Designing a nanobody against a Bacteroidota DUF4286 protein

This site poses a mixed chemical problem. Its strands offer aromatic and aliphatic side chains along with polar backbone groups, while its helices set hydrophobic residues among charged ones. A binder must cover the nonpolar surface without leaving polar groups buried and unpaired. The target is a DUF4286 domain-containing protein from Bacteroidota, possibly one domain of it. All structures and binding effects described here are computed predictions, and none is measured.

Target sequence: MIVFNTTFHIDETLQDEFIEYILQEFIPMSTKSGILTSARFARIYGSNKDEGLSFAMEFQVETIELLEKWNKEESNYVYNLLMDKFKEKLVGFSTVLQTIDY

Starting nanobody: QVQLQESGGGLVQAGGSLRLSCAASGSSIDFINMGWYRQAPGKEREFVAAIDILGWTKYADSVKGRFTISRDNAKNTVYLQMNSLKPEDTAVYYCAVPRGYGRGADYWGQGTQVTVSS

The predicted pose of the binder on its target:
């Protein structure tokens, strides 16, 4: 199982608008093809010590090859819309994780 | 396990430019975050720039607007374009696979010296 996580940082004044966009637009667009599933969106406690300016956006994907397909075919469209809406006020950092079974 | 080899360092006058390269081998960098760190004599190693698997970038405040990190996954290579160089940019520059947002990394290159003269 592959986990695709992005940590977002957004200006506090845009927090409500950002949350609404992620829930109403970004997650539905990102999962439309069924490659990314099991969306999990959360505020990161303790980050920056100034009231949760960071968020975790997590998806699951069955294989790294499927994530490559999604990244090649869909990611630019979804992230360009996100960047067009929030511009320089939003930064992100993505990480790909492989779950360890036990 | 990835191996990292930096190149492109050297001596340059203040206001000049340099482009550092980091060639990766042993593993594809397609799904690995990459970064640059630097260490000046007598100082701790510090974060310079990172680029994630989607091309999102993060910069230290001291280099923002002057340095640009990029990646060419087809060549398995990461770059640091350094413009408007200042004497305080003098350091050994390291390519790395960051362990997160701290100073630590899982893998380091050997480093390349950048010297900026006035």
């Amino acid at each position: 199982m592959i986990v695709f996580n992005t940590t977002f940082h957004i200006d506090e004044t845009l927090q409500d608008e950002f949350i609404e966009y992620i829930l109403q637009e970004f997650i539905p667009m990102s999962t439309k093809s069924g490659i990314l599933t099991s969306a999990r969106f959360a505020r990161i406690y303790g980050s920056n010590k100034d009231e949760g300016l960071s968020f975790a956006m997590e998806f699951q994907v069955e294989t790294i090859e499927l994530l490559e397909k999604w990244n090649k075919e869909e990611s630019n469209y979804v992230y360009n819309l996100l960047m067009d809406k929030f511009k320089e006020k939003l930064v992100g950092f993505s990480t790909v994780l492989q779950t360890i079974d036990y | 396990q990835v191996q990292l080899q930096e190149s492109g360092g050297g001596l340059v006058q203040a206001g000049g430019s340099l482009r550092l390269s980091c060639a990766a081998s042993g593993s594809s960098i397609d799904f690995i975050n990459m970064g640059w760190y630097r260490q000046a004599p007598g100082k701790e190693r510090e974060f310079v720039a990172a680029i994630d698997i989607l091309g999102w970038t993060k910069y230290a405040d001291s280099v923002k607007g002057r340095f640009t990190i990029s990646r060419d996954n087809a060549k398995n290579t990461v770059y640091l374009q350094m413009n408007s160089l200042k004497p305080e940019d003098t350091a050994v520059y390291y390519c790395a696979v960051p362990r997160g947002y701290g100073r630590g990394a899982d893998y380091w290159g050997q480093g390349t010296q950048v010297t900026v003269s006035s």

Numbering is sequential along each chain, not by an antibody scheme. Changes are always in the binder, and target residues are labelled as such. Each trial is compared with the parent, the best design so far. The first parent is the starting nanobody, which the model cannot place reliably on the target.

Trial 1. N33W in CDR1 and L54W in CDR2 replace two residues whose contacts are unknown. The variant ranks worse and is dropped. The two large aromatic side chains yield no reliable placement, so there are no contacts to explain the result.

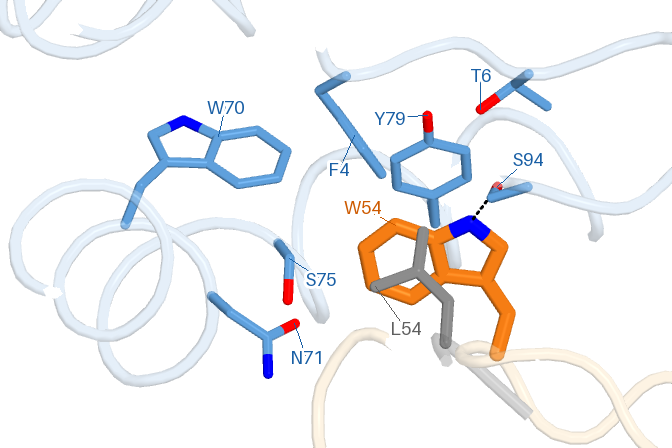
L54W near target F4, W70 and Y79, with the old side chain gray, the new one orange and target residues blue. Dashes in these pictures mark polar contacts in a single prediction; only those that persist from model to model count as bonds in the text.

Trial 2. D52N, I53Q and W56L remove a charge, add an amide and shrink an aromatic residue in CDR2, again without known contacts. By the model, this design is less likely to bind. Its position remains uncertain, and the parent stays.

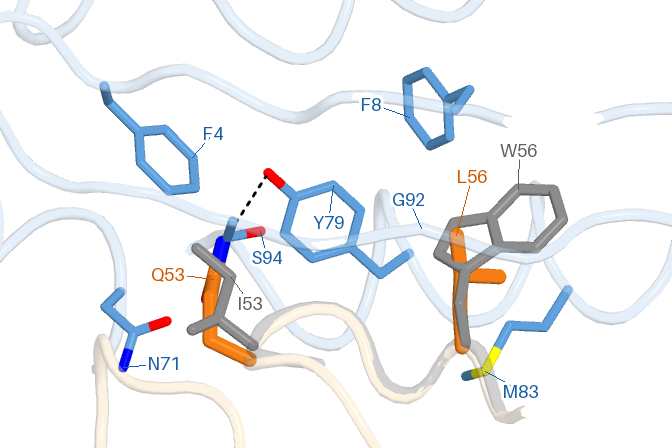
W56L and I53Q with target F4, F8, Y79 and M83, the old binder overlaid on the new pose.

Trial 3. F31Y adds a hydroxyl in CDR1, and D52H exchanges a CDR2 carboxylate for an imidazole; neither old residue has assigned partners. The pair is predicted to be harmful and is not kept. No dependable complex emerges to show why.

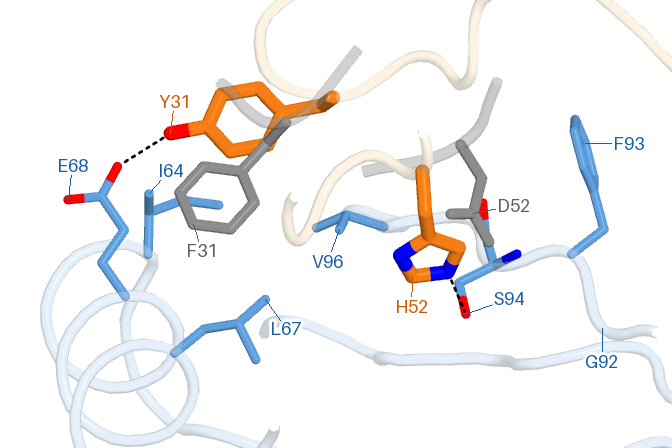
F31Y and D52H with target I64, L67, E68, F93 and S94.

Trial 4. N33T, L54Y and Y101H alter one residue in each CDR of the still unplaced parent. The result is inferior by the score and is discarded. It too lacks a trustworthy binding geometry.

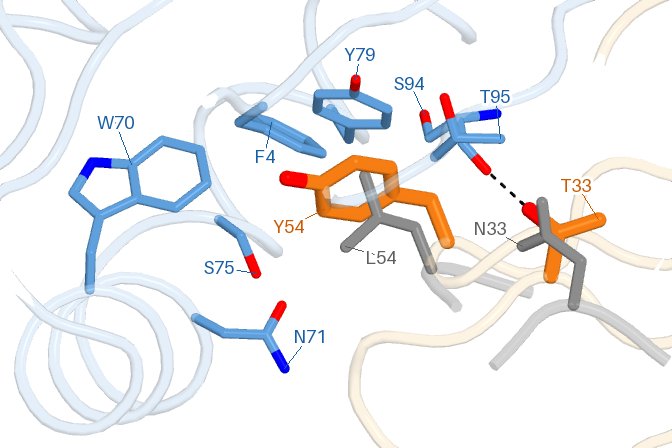
L54Y and N33T with target F4, Y79, S94 and T95.

Trial 5. I53L moves a side-chain branch away from the CDR2 backbone, and Y101M replaces a CDR3 ring with a flexible chain. Neither old residue has known contacts. The design ranks better and becomes the parent. A credible pose now appears, with L53 against target S94, T95 and V96 and M101 against target F93. Leucine may fit the strand better than isoleucine, but either change could be responsible.

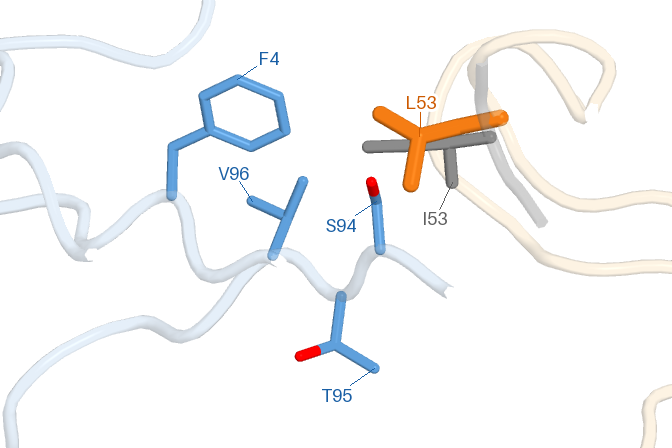
I53L beside target F4, S94, T95 and V96.

Trial 6. The changes are F31I and D52N. F31 rests on target I64, L67, E68, N71 and V96, while D52 touches target F93 and hydrogen-bonds to the backbone of target S94. The pair is expected to reduce affinity greatly and is rejected. The reliable pose is lost. Isoleucine may be the wrong shape for the helix surface, or asparagine may be a weaker hydrogen-bond partner than aspartate.

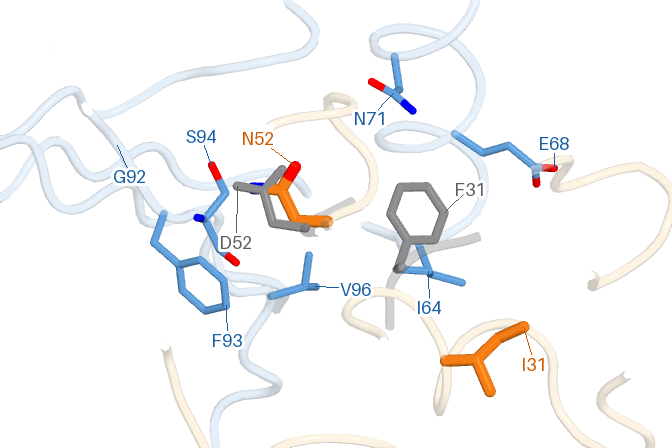
F31I and D52N with target I64, E68, F93 and S94, the variant overlaid on the earlier design's pose.

Trial 7. D52L replaces the same hydrogen-bonding aspartate, and L54F enlarges a residue that meets target F4, Y79 and S94. The variant ranks far worse, leaving the parent in place. The model can no longer position it with confidence. A leucine side chain cannot hydrogen-bond, and phenylalanine may crowd the two target rings.

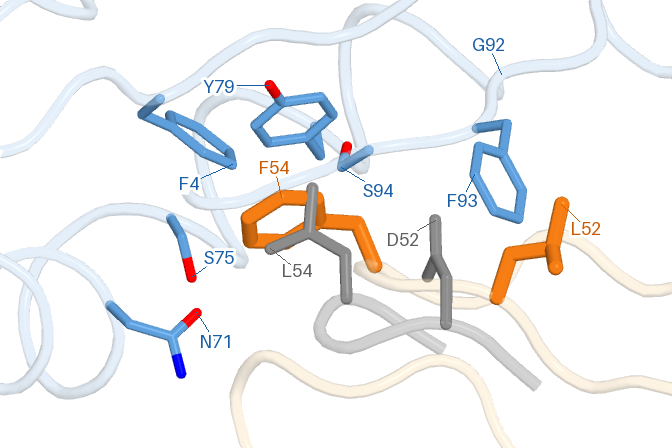
L54F and D52L with target F4, Y79, F93 and S94.

Trial 8. D30S, F31L and L54V each reduce a side chain. D30 lies close to the like-charged target E68, F31 covers the helix around target L67, and L54 meets target F4, Y79 and S94. Together they are predicted to be helpful, and all are carried forward. S30 hydrogen-bonds to target E68 and, through its backbone, to target N71. L31 keeps the helix contacts but releases target V96, and V54 keeps both rings. L53 gains target F4, although binder N33, D52 and M101 lose their packing on target F93. Turning a repulsion into a hydrogen bond is a plausible source of the gain, though it is not tested alone.

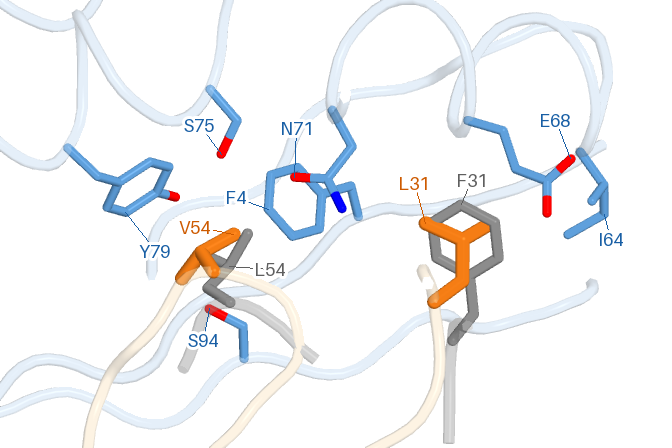
F31L and L54V with target F4, I64, E68, N71 and Y79.

Trial 9. L31Y and V54F put rings at positions that contact target I64, L67, E68 and N71, and target F4 and Y79, respectively. By the model, the variant is far less likely to bind, and it is dropped. No reliable pose survives. Every aromatic tried at position 54 has come in a losing design, which suggests limited room, although the tyrosine at 31 may also contribute.

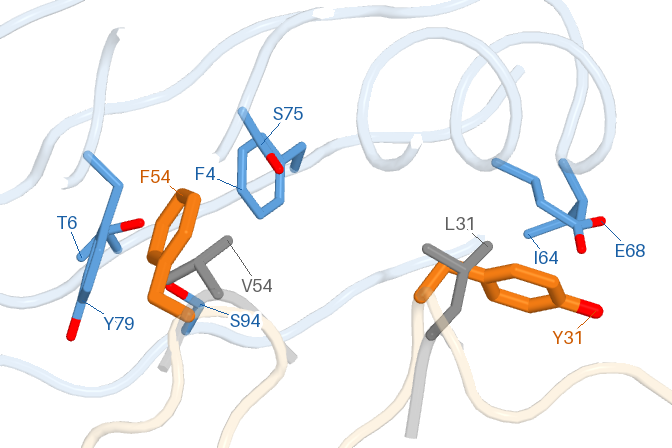
V54F and L31Y with target F4, I64, E68 and Y79.

Trial 10. S28F enlarges a CDR1 residue that only grazes target E68. W56F trims a ring lying on target F8, M83, L90, V91 and G92. The design is superior by the score and becomes the parent. F28 spreads over target I64, E65 and E68, while F56 retains the tryptophan's partners and adds target T6 and Y79. S30 reaches target K72, but N33 loses its hydrogen bond to the target S94 backbone. Added helix coverage and a better-seated ring at 56 are both likely contributors.

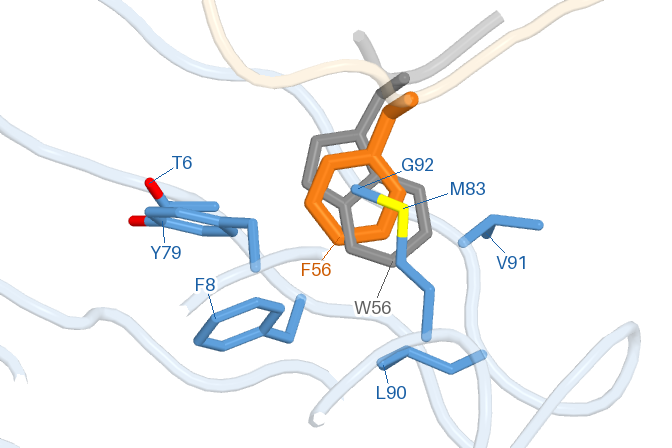
W56F among target T6, F8, Y79, M83 and L90.

Trial 11. F28M and F56L make both rings aliphatic, one on the helix at target I64, E65 and E68 and the other in the hydrophobic patch around target F8 and M83. The pair is predicted to be harmless, with no clear gain, so the parent stays. M28 loses target I64, and L56 keeps only target Y79, M83 and G92. S30 and L53 also shed contacts. However, N33 regains its bond to target S94 and, with binder A50, packs against target F93, which may offset the losses.

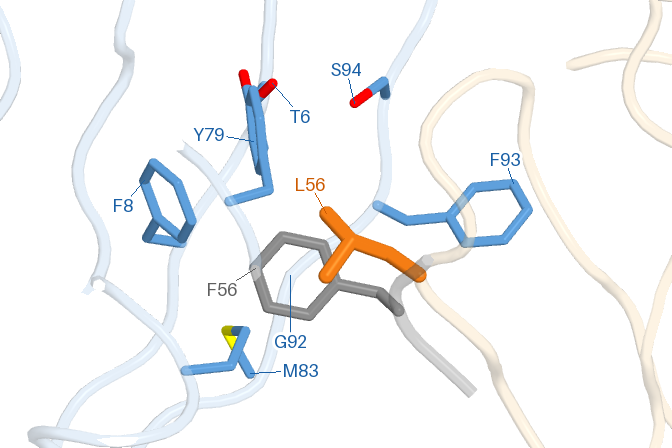
F56L with target T6, F8, Y79, M83 and G92.

Trial 12. F28M is combined with L53V and G55I. F28 covers target I64, E65 and E68; L53 touches target F4 and S94, with a backbone hydrogen bond to target N71; G55 hardly reaches target M83. The set is expected to reduce affinity and is not kept. M28 preserves the helix contacts and I55 adds target Y79, N80 and M83, but V53 retains only the backbone bond. F56 trades target L90 for target F93. Valine may be too short, or replacing glycine may strain the loop.

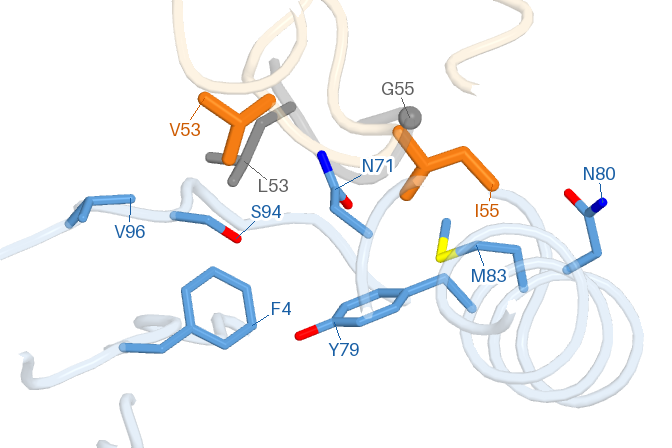
L53V and G55I with target F4, N71, Y79, M83 and S94.

Trial 13. F28N and F56Y add polarity to the ring positions on the helix at target I64 and in the patch at target F8. The variant ranks worse and is set aside. N28 hydrogen-bonds to target E68 but gives up its packing, and Y56 loses target T6, L90 and V91. N33 recovers its strand contacts as in trial 11, yet the outcome is poorer, suggesting that at least one of these positions prefers a nonpolar side chain.

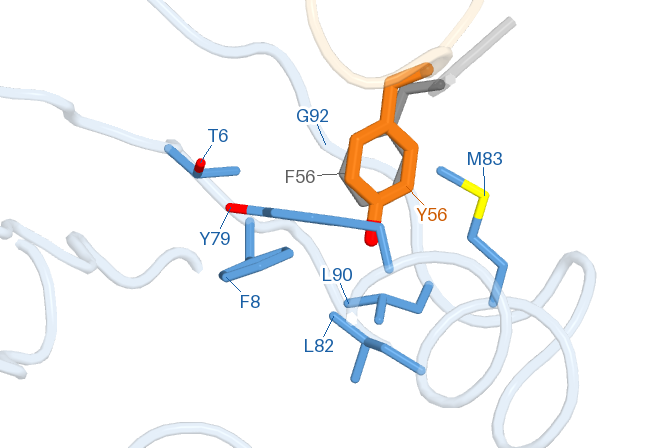
F56Y with target T6, F8, Y79, M83 and L90.

Trial 14. P98V, G100D and M101E alter three CDR3 residues with no stable target contacts in the parent. They are expected to enhance affinity and are carried forward. E101 lies against target F93, D100 brushes it, and V98 makes no lasting contact. N33 and D52 also return to target F93, and N33 again hydrogen-bonds to the target S94 backbone. Exchanging proline and glycine may reshape CDR3 so that the binder settles against this strand.

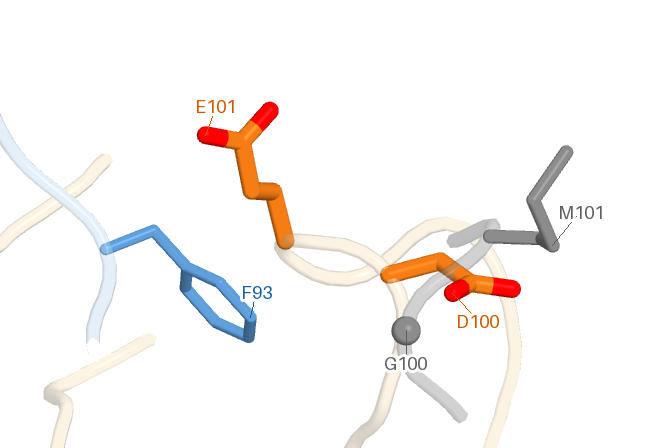
M101E and G100D near target F93, the old binder overlaid on the new pose.

Trial 15. I32L in CDR1 and R103L in CDR3 replace residues that do not consistently touch the target. By the model, this design is more likely to bind, and it becomes the parent. Neither leucine makes a stable target contact. Elsewhere, V98 reaches target F93 and E101 hydrogen-bonds to target H9, while L53 releases target V96. The effect is probably indirect, through loop positioning.

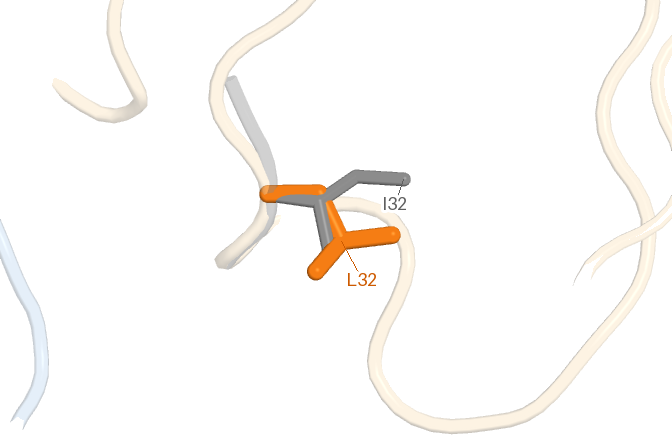
I32L, with no target residue close enough to be drawn.

Trial 16. The changes are N33Y, D52Q and F56V. N33 and D52 both touch target F93 and hydrogen-bond to the target S94 backbone, D52 making a further bond to that serine; F56 fills the patch around target F8. The variant is inferior by the score and is rejected. Y33 has no stable contact, Q52 keeps only target F93, and V56 keeps only target M83, V91 and G92. The pose shifts, moving F28 toward target L67 and N71 and breaking the bond from S30 to target E68. Losing the strand hydrogen bonds and much hydrophobic contact together probably explains the decline.

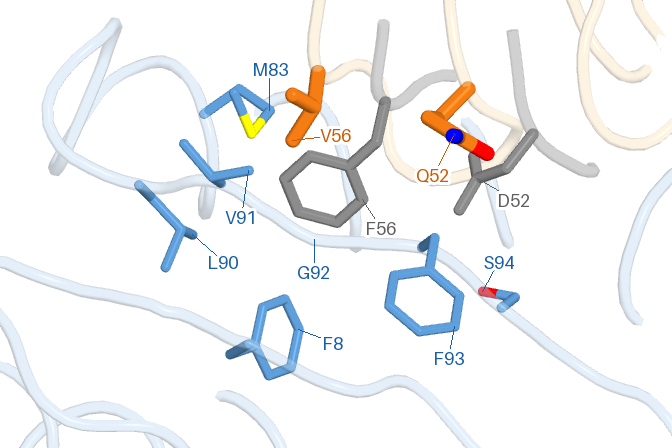
F56V and D52Q with target F8, M83, L90, F93 and S94.

The best design is that of trial 15, which accumulates the changes of trials 5, 8, 10, 14 and 15. It ranks far better than the start, and its interface is predicted with confidence.

Final nanobody: QVQLQESGGGLVQAGGSLRLSCAASGSFISLLNMGWYRQAPGKEREFVAAIDLVGFTKYADSVKGRFTISRDNAKNTVYLQMNSLKPEDTAVYYCAVVRDEGLGADYWGQGTQVTVSS

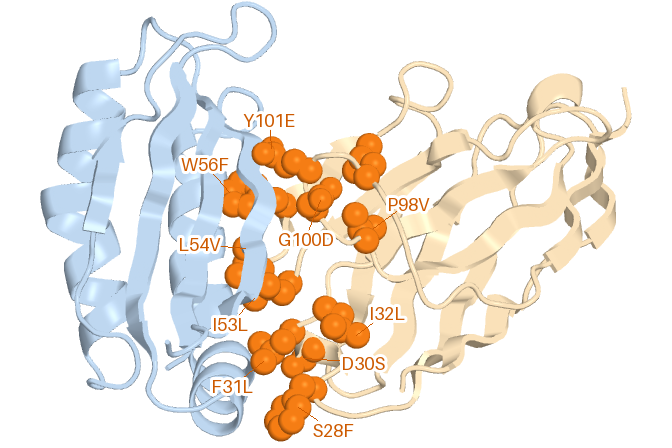
The whole final complex, with the target pale blue, the binder pale orange and side chains that differ from the start as orange spheres.

The predictions favor a binder that spans the target's helices and strands, although no trial isolates a single change. On the helix bearing target I64 and E68, they favor nonpolar residues at binder positions 28 and 31, here phenylalanine and leucine, and a small neutral hydrogen-bonding residue at 30. Against target F4 and Y79, they favor leucine at 53 and a compact aliphatic residue at 54. The patch around target F8, M83 and L90 suits phenylalanine at 56, with leucine apparently tolerated. At target F93 and S94, binder N33 and D52 supply short polar side chains that pair with the backbone, while V98 and E101 cover the ring and E101 bonds to target H9. The predictions argue against an acid beside target E68, aromatics at 54, added polarity at 28, 31 or 56, and replacement of N33 or D52.